# Side-chain replacements in a minibinder against a cupin domain protein

Target, a cupin domain protein: MSFTPGHFTGAVEAKTLAAPTRESTLTVYAVTFAAGARTHWHTHPKGQGLYVTDGVALVHIEGQAPQHLAEGESIWIDAGQWHWHGATPERAMTHVAYQQAADDLSTICWQEAVTPTTYSHATKENH

Starting binder: SVESDERFANEVMSIFRAVIKNKMTFEEALKKFQEMLKKAKGERKEIAEDIINEFEYLIKDGGWKSFADVKDEYDKKDIIAFMERVGIAMGMYL

Predicted starting complex, target first:
């Protein structure tokens, strides 16, 4: 992905593994976050699954305690839930992200960057 | 810039949504994308060119005026899937 979206803190690279066709709305990315990198707060119109393939993912759903996902662990985030995810301060992280594209062309809703304070709280062992 | 890429992506998706809601014909959308192409640089130019090529195909080879004229459900799904892939290329589904 070479287009430059402005909804990440730190370096993030994504590779599209599957894209919609006339028969499938499934989209799949492999997303690599540099150490300390993370998304802004956002929602997915049809929800999103994450599967960690390397490193530790920080995942924080609004109204819930932050979670740490080890390699091989996964999470499902429901449609409309505000959340962010990213790498720990010490190590890069890669996860597979999988979601359905919406038939009405609804996209991700983005909000503000995750503040250093919010990020620091998530990195502490509150899981 | 990141800000101009976001503005471009939002405009593209806004036009696409207007098309599938039958608020805009394929020709009206094509004209808007042609105006966007005049100002586009780098990857925005390539994206605009791909969109223009698809809309020219929908009008000339498809023979459709608007999304409502597309009767075959698989043709509708092809058009929507194209629009979704453009959104993916712009990072709108990441």
């Amino acid at each position: 992905m070479s287009f430059t979206p402005g909804h990440f803190t730190g370096a993030v690279e994504a590779k599209t593994l599957a894209a919609p066709t006339r028969e499938s709305t499934l989209t799949v990315y492999a997303v690599t976050f540099a150490a300390g990198a993370r998304t802004h707060w956002h929602t997915h119109p049809k929800g999103q699954g994450l599967y960690v393939t390397d490193g530790v993912a920080l995942v924080h759903i609004e109204g819930q305690a932050p979670q740490h996902l080890a390699e091989g662990e996964s999470i499902w985030i429901d449609a409309g839930q505000w959340h962010w995810h990213g790498a720990t301060p010490e190590r890069a992280m890669t996860h597979v992200a999988y979601q359905q594209a919406a038939d009405d062309l609804s996209t991700i809703c983005w909000q503000e960057a995750v503040t250093p304070t919010t990020y620091s709280h998530a990195t502490k062992e509150n899981h | 810039s990141v800000e101009s890429d976001e503005r471009f992506a939002n405009e593209v998706m806004s036009i696409f949504r207007a098309v599938i809601k039958n608020k805009m014909t394929f020709e009206e959308a094509l004209k808007k994308f042609q105006e966007m192409l005049k100002k586009a640089k780098g990857e925005r130019k390539e994206i605009a060119e791909d969109i223009i090529n698809e809309f020219e195909y929908l009008i000339k080879d498809g023979g459709w005026k608007s999304f409502a004229d597309v009767k075959d459900e698989y043709d509708k799904k092809d058009i929507i899937a194209f629009m979704e892939r453009v959104g993916i290329a712009m990072g709108m589904y990441l």

All structures and effects on binding described here were computed, and none was measured in an experiment.

## Asp5→Tyr + Ile20→Ser

In the binder's first helix, Asp5 lay against target Phe3 and hydrogen-bonded to the Thr4 backbone, while Ile20 touched target Asp104 and Leu105. The variant was predicted to be a far worse binder than the starting design, which remained the reference. It could not be placed reliably on the target. Losing the nonpolar contact at position 20 was a plausible cause, although the bulky tyrosine may have contributed.

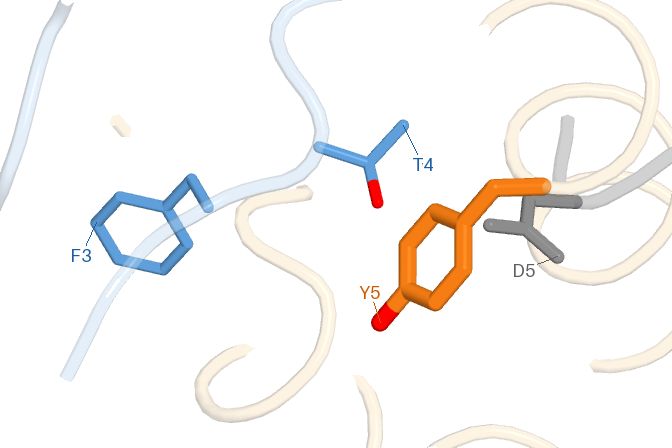
Asp5→Tyr beside target Phe3 and Thr4, with the old side chain gray, the new one orange and target residues blue. Here and below, any dashes link polar atoms that lie close in one sampled model; the text follows the consensus of the predictions, so the two can differ.

## Asp5→Thr + Tyr74→Asp

Binder Asp5 contacted target Phe3 and Thr4, and Tyr74, in the binder's fourth helix, leaned on target Arg22. After these replacements, predicted affinity was lower, and the reference stayed. An aspartate might in principle pair with arginine, but no dependable bound structure emerged to explain the result.

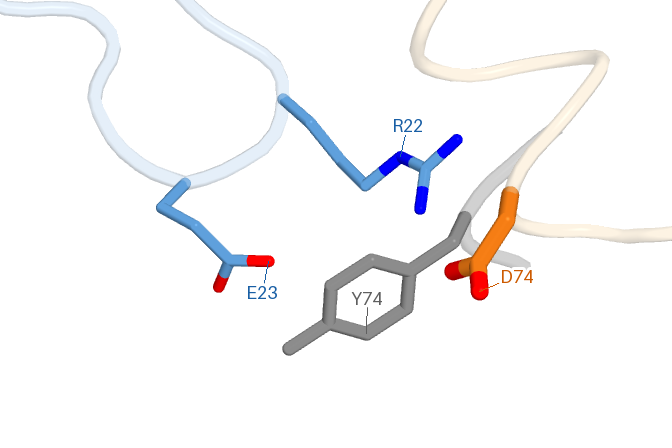
Tyr74→Asp with target Arg22 and Glu23.

## Asp75→Glu + Glu84→Phe

In the fourth helix, binder Asp75 formed a salt bridge with target Arg22. Binder Glu84 touched target Pro20, Ala101 and Leu105, close to the similarly charged Asp103. The resulting binder was expected to bind less tightly and was dropped. Its placement was uncertain, but the cost of a large ring or a longer acid may have outweighed any relief of charge repulsion.

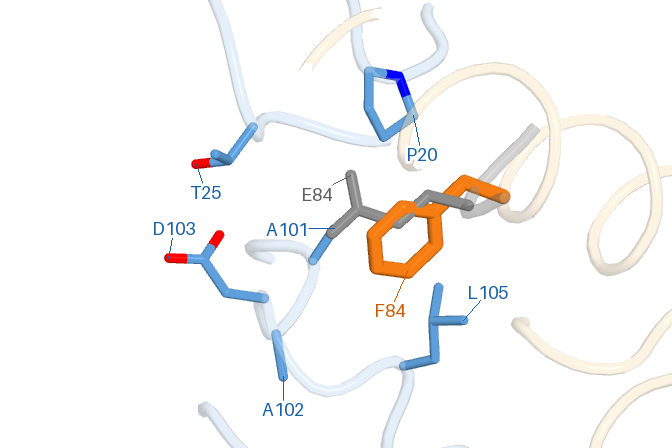
Glu84→Phe among target Pro20, Ala101, Asp103 and Leu105.

## Phe16→Asn

Phe16, in the binder's first helix, only grazed target Leu105. The replacement left the binder about equally potent in the predictions and was not adopted. Asn16 was just as peripheral, which probably explained the tolerance. Elsewhere, binder Asp75 lost its salt bridge to target Arg22 at no evident cost.

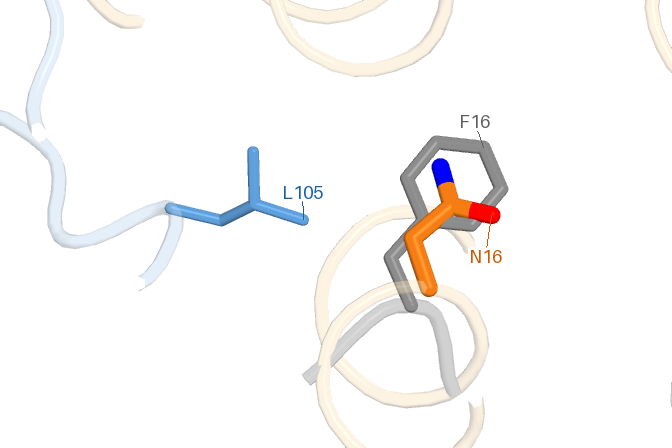
Phe16→Asn near target Leu105.

## Ile20→Thr + Ala81→Gln

Binder Ile20 rested on target Asp104 and Leu105, and Ala81, in the fourth helix, sat against target Pro20 and Thr21. The pair was predicted to impair binding greatly and was discarded. No reliable complex was obtained. Weaker nonpolar packing at position 20 and crowding at position 81 were both possible reasons.

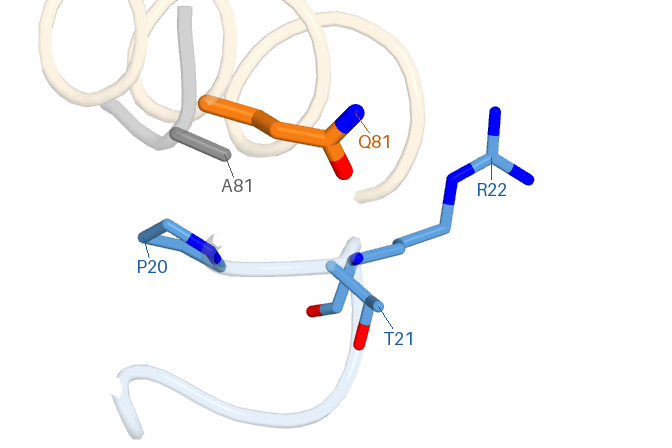
Ala81→Gln beside target Pro20, Thr21 and Arg22.

## Ala89→Ile + Leu94→Tyr

Ala89, in the binder's fourth helix, brushed target Met1 and Phe3. The binder's last residue, Leu94, touched target Met1, Phe8, Ala14 and Tyr29, and its backbone hydrogen-bonded to Gln48. The variant was modelled to be about as good a binder as the reference, which was retained. Ile89 stayed marginal, while Tyr94 reached target Val31 and gave up Met1 and Gln48. This largely nonpolar patch apparently had room for a ring.

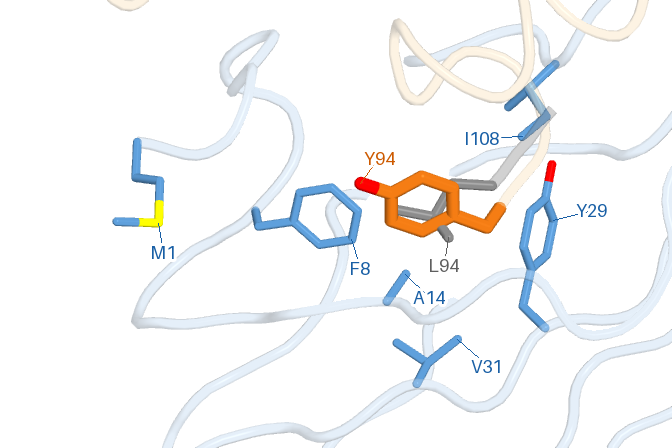
Leu94→Tyr with target Phe8, Ala14, Tyr29 and Val31.

## Asp78→Tyr + Ala89→Val + Tyr93→Asn + Leu94→Ser

Binder Asp78 formed a salt bridge with target Arg22, and binder Ala89 made little contact. In the binder's tail, Tyr93 touched target Ala101 and Thr107, and Leu94 occupied the patch around target Phe8. Computed affinity was far lower, so the set was rejected. Without a trustworthy complex the cause stayed open, though smaller, polar tail residues and removal of the acid could both have hurt.

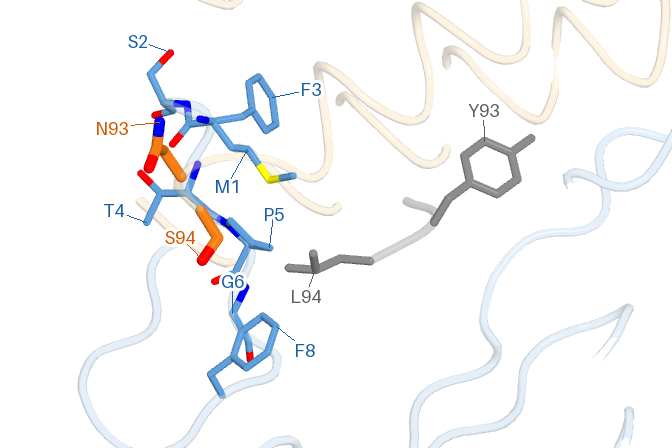
Leu94→Ser and Tyr93→Asn, overlaid on the reference's pose, with target Met1 to Gly6 and Phe8.

## Ile88→Val

Ile88, late in the binder's fourth helix, contacted target strand residues Thr16, Thr27 and Tyr29 and loop residues Ala19 and Pro20. Following this replacement, the binder was predicted to bind far more tightly, and it became the reference.

Val88 kept these neighbours except Pro20, and its backbone gained a hydrogen bond to target Tyr29. Binder Ala9, Arg85 and Tyr93 gained packing against target Phe3, Pro20 and Thr27, respectively, although some contacts with Arg22 lapsed. Valine is branched like isoleucine but one carbon smaller, which probably let the helix settle more snugly.

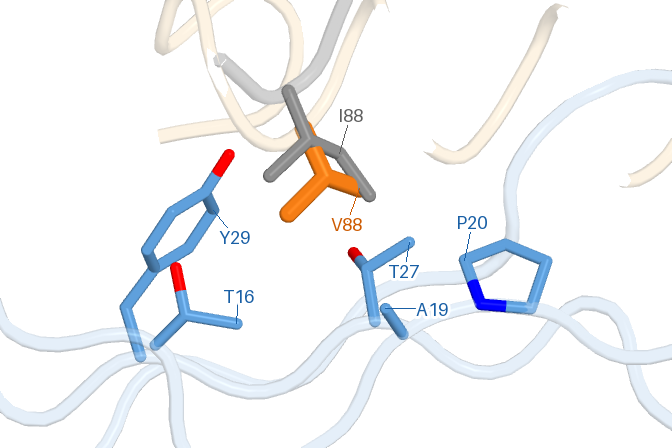
Ile88→Val among target Thr16, Ala19, Pro20, Thr27 and Tyr29.

## Ala81→Leu

Binder Ala81 now touched only target Thr21. Modelling suggested that leucine made the binder less potent, and alanine was kept. Leu81 spread across target Pro20, Thr21 and Arg22, but binder Tyr74 and Arg85 lost their packing against that loop. The larger side chain seemed to gain contacts at its neighbours' expense.

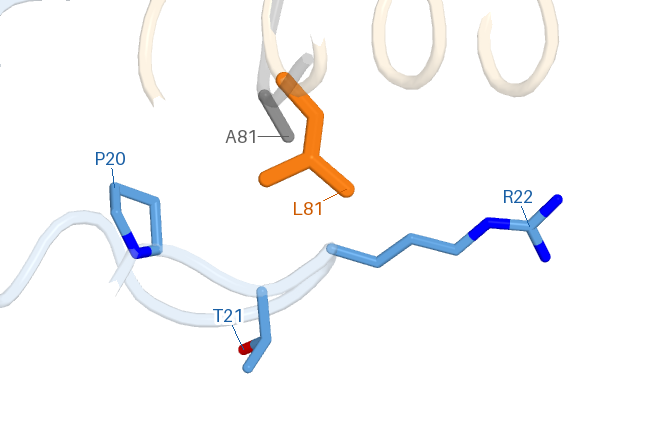
Ala81→Leu with target Pro20, Thr21 and Arg22.

## Asp5→Asn + Glu84→Leu + Met92→Leu + Leu94→Pro

Binder Asp5 contacted target Phe3 and Thr4, and Glu84 touched target Pro20 and Ala101. In the tail, Met92 met target Thr107, and Leu94 met target Phe8, Ala14 and Tyr29. The combination severely impaired computed binding and was set aside.

Asn5 lacked the bond to Thr4, Leu84 added packing, and Leu92 kept its partner. Pro94 left Ala14 and Tyr29 for target Ile108 and Trp110, and binder Val88 lost its hydrogen bond to Tyr29. A tail redirected by rigid proline was one possible cause.

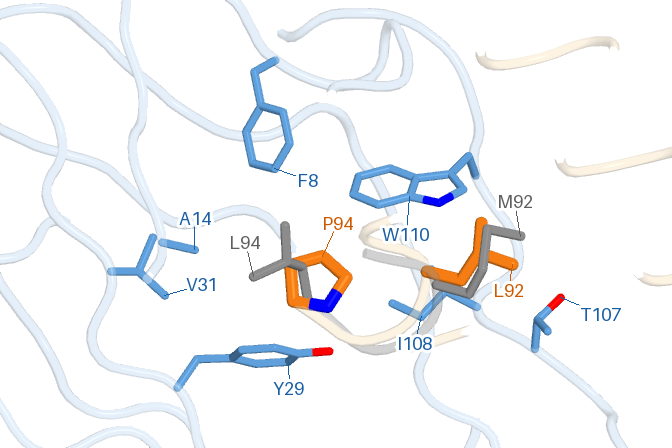
Leu94→Pro and Met92→Leu with target Phe8, Tyr29, Thr107, Ile108 and Trp110.

## Tyr74→Asn + Glu84→Gln

Binder Tyr74 leaned on target Arg22, while Glu84 lay against target Pro20 and Ala101, near Asp103. This variant was a better predicted binder and became the reference.

Asn74 still touched Arg22. Gln84 preserved its packing and added a hydrogen bond to the backbone of target Ala102. Glutamine has nearly the shape of glutamate, but is neutral and can donate hydrogen bonds, so it plausibly suited a site beside an acid. Neither replacement was tested alone.

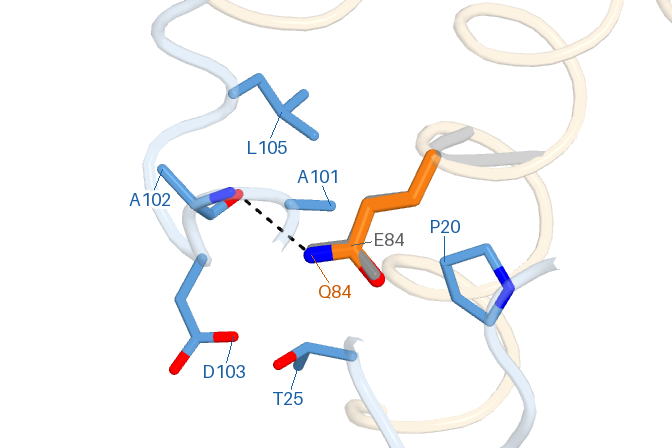
Glu84→Gln among target Pro20, Ala101, Ala102 and Asp103.

## Ser4→Glu + Asp5→Asn + Glu73→Pro + Lys77→Arg

Binder Ser4 and Glu73, in the first and fourth helices, had no lasting target contacts. Binder Asp5 met target Phe3 and Thr4, and Lys77 touched target Arg22. After these replacements, modelled affinity was higher, and all four entered the reference.

Glu4 and Pro73 made no persistent contact, and Asn5 behaved like aspartate. Arg77, however, added hydrogen bonds to the backbone of target Thr21, Arg22 and Ser24 and a salt bridge with Asp103. Its broad, charged tip thus linked two target loops, the likeliest source of the gain, although the other replacements may have helped.

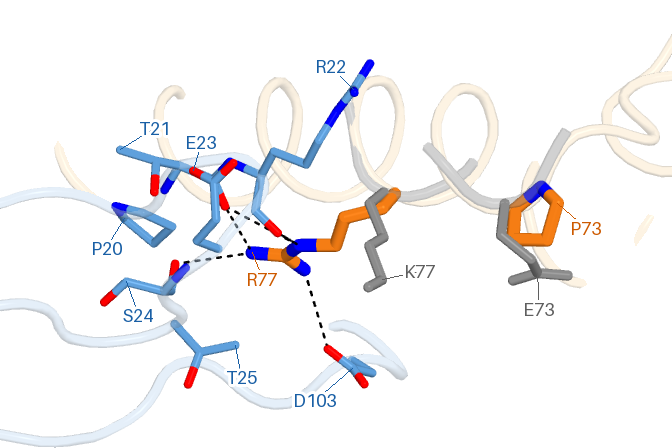
Lys77→Arg and Glu73→Pro with target Pro20 to Thr25 and Asp103.

## Ile47→Val

Ile47, in the binder's third helix, rested against target Phe3. With valine, the binder was expected to bind about as tightly as the reference, which stayed unchanged. Val47 still reached Phe3, although binder Ala9 no longer did. Either branched side chain apparently sufficed here.

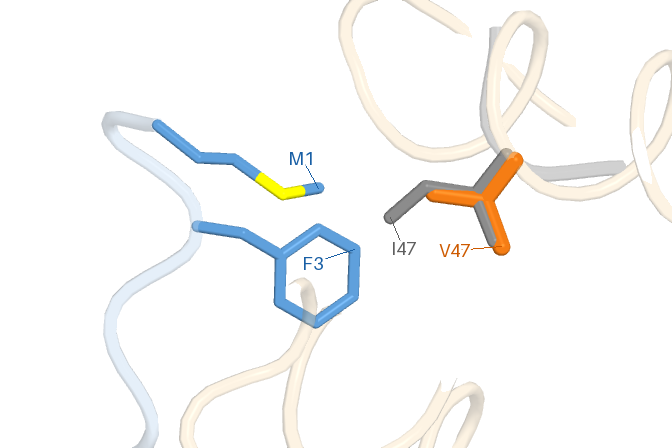
Ile47→Val beside target Met1 and Phe3.

## Asn5→Asp + Asn74→Tyr + Gln84→Glu + Val88→Ile

These replacements restored starting residues. Binder Asn5, Gln84 and Val88 had hydrogen-bonded to target Thr4, Ala102 and Tyr29, respectively, and Asn74 had touched target Arg22. The reversions were predicted to render the binder far less potent and were not kept. Those hydrogen bonds vanished, Glu84 again lay near target Asp103, and Ile88 again met target Pro20. This fitted the earlier interpretation of positions 84 and 88 without separating their effects.

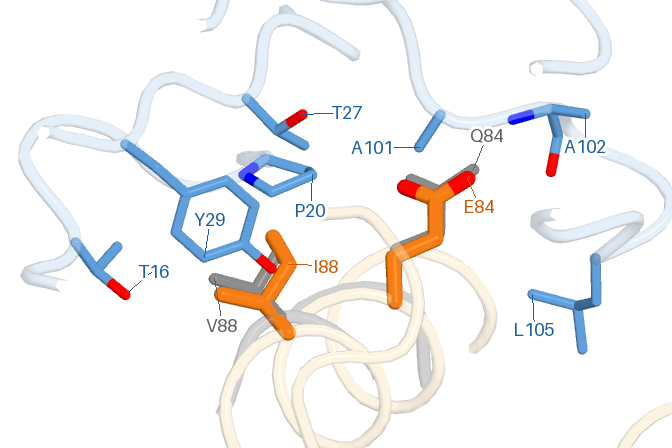
Val88→Ile and Gln84→Glu with target Pro20, Thr27, Tyr29, Ala101 and Ala102.

## Ala81→Lys

Binder Ala81 touched target Thr21, one helical turn from binder Arg77. Lysine sharply impaired predicted binding, so alanine stayed. Lys81 reached target Thr21 and Arg22, while Arg77 lost its hydrogen bonds to target Thr21 and Ser24 and its salt bridge to Asp103. A second long, positive side chain probably displaced the arginine through crowding or repulsion.

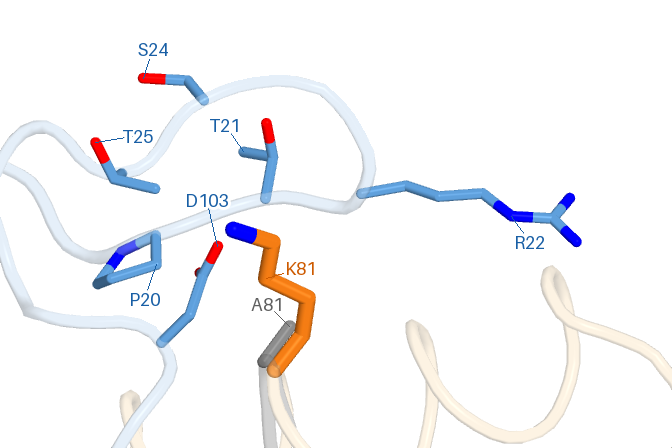
Ala81→Lys with target Thr21, Arg22, Ser24 and Asp103.

## Asn74→Asp + Arg77→Lys + Val88→Ala + Leu94→Pro

In the binder, Asn74 touched target Arg22, Arg77 linked two target loops, and Val88 and Leu94 covered the surface around target Tyr29. The variant was computed to be a far worse binder, and the reference stood.

Asp74 and Lys77 merely touched Arg22. Ala88 kept the backbone hydrogen bond but lost valine's packing, suggesting that alanine was too small. Pro94 again shifted toward target Ile108 and Trp110. Any of these changes could have contributed.

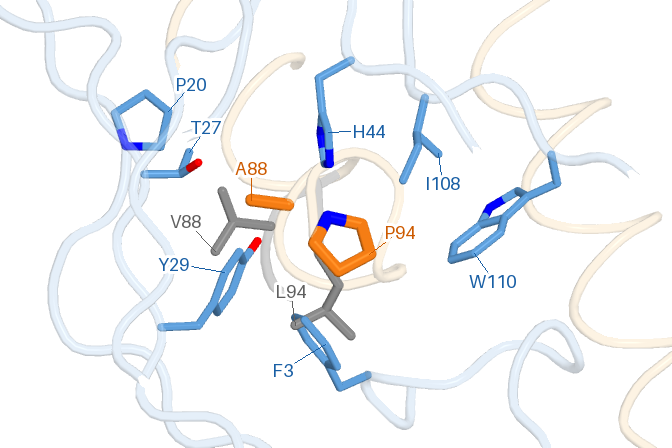
Leu94→Pro and Val88→Ala with target Phe3, Tyr29, His44, Ile108 and Trp110.

## Phe8→Leu + Asp78→Val + Ile80→Lys + Ala81→Met

Binder Phe8 lay against target Phe3, Asp78 paired with target Arg22, Ile80 skimmed target Asp103 and Leu105, and Ala81 met target Thr21. Afterwards, predicted affinity was much lower, and nothing was carried forward.

Leu8 lost steady contact, Val78 could not form the salt bridge, Lys80 remained peripheral, and Met81 extended to Arg22. Binder Val2 and Asn5 also lost contacts with the target's N-terminal segment. The penalty may have come from several sites at once.

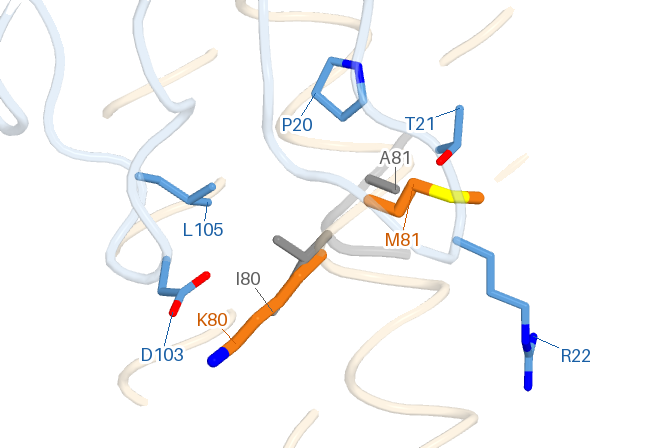
Ala81→Met and Ile80→Lys with target Pro20, Thr21, Arg22, Asp103 and Leu105.

## Asn5→Gly

Binder Asn5 touched target Phe3 and hydrogen-bonded to the Thr4 backbone. Glycine made little difference to computed binding, and the reference kept asparagine. Gly5 had no persistent contact, and binder Val2, Phe8 and Ala9 also lost packing. The contacts did not explain this tolerance; perhaps that edge of the interface contributed little.

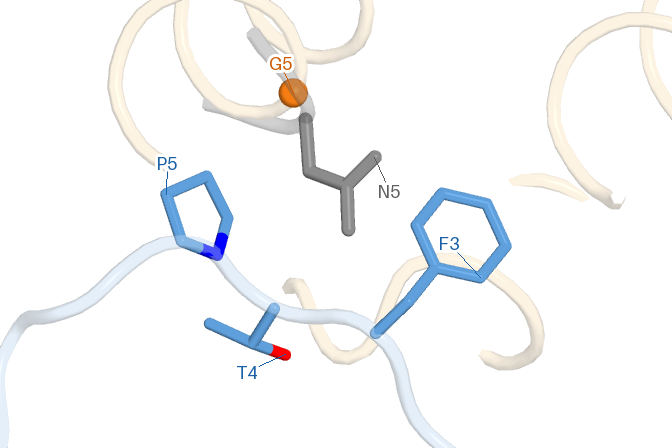
Asn5→Gly beside target Phe3, Thr4 and Pro5.

## The final design and what the target favored

The best design carried Ser4→Glu + Asp5→Asn + Glu73→Pro + Tyr74→Asn + Lys77→Arg + Glu84→Gln + Ile88→Val. It was predicted to bind far better than the start, with a confidently modelled interface.

Final binder: SVEENERFANEVMSIFRAVIKNKMTFEEALKKFQEMLKKAKGERKEIAEDIINEFEYLIKDGGWKSFADVKDPNDKRDIIAFMQRVGVAMGMYL

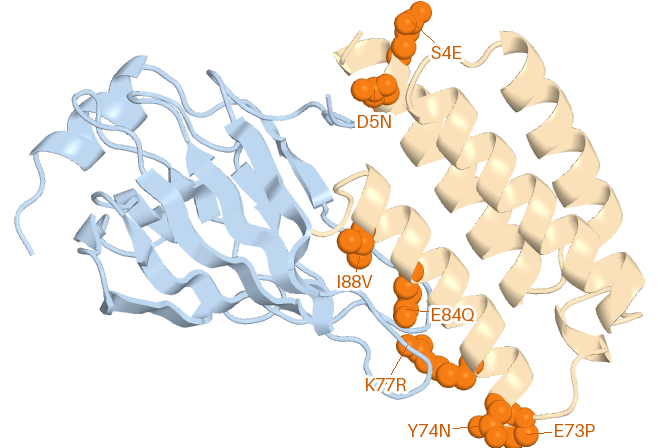
The final complex, with the target pale blue, the binder pale orange and side chains that differ from the start as orange spheres.

The predictions favored a closely fitted fourth helix. On the binder, that meant valine at 88 against target Thr16, Thr27 and Tyr29, and a small alanine at 81 against target Thr21. Combined replacements also supported a neutral hydrogen-bond donor at 84 beside target Ala102, and arginine at 77 between the target's Thr21–Ser24 backbone and Asp103.

Around this helix, the favored binder kept Asp78 paired with target Arg22, nonpolar Ile20 and Met83 against target Leu105, and Ile47 and Met90 against target Phe3. Its tail presented Tyr93 and a large side chain at 94, where leucine or tyrosine appeared to serve. Binder positions 5, 16 and 47 each tolerated a smaller residue.

The predictions argued most directly against long side chains at 81 and isoleucine at 88. Less certainly, because other replacements accompanied them, they disfavored small polar residues at 20, an acid or a bulky nonpolar residue at 84, alanine at 88, and proline or serine at 94.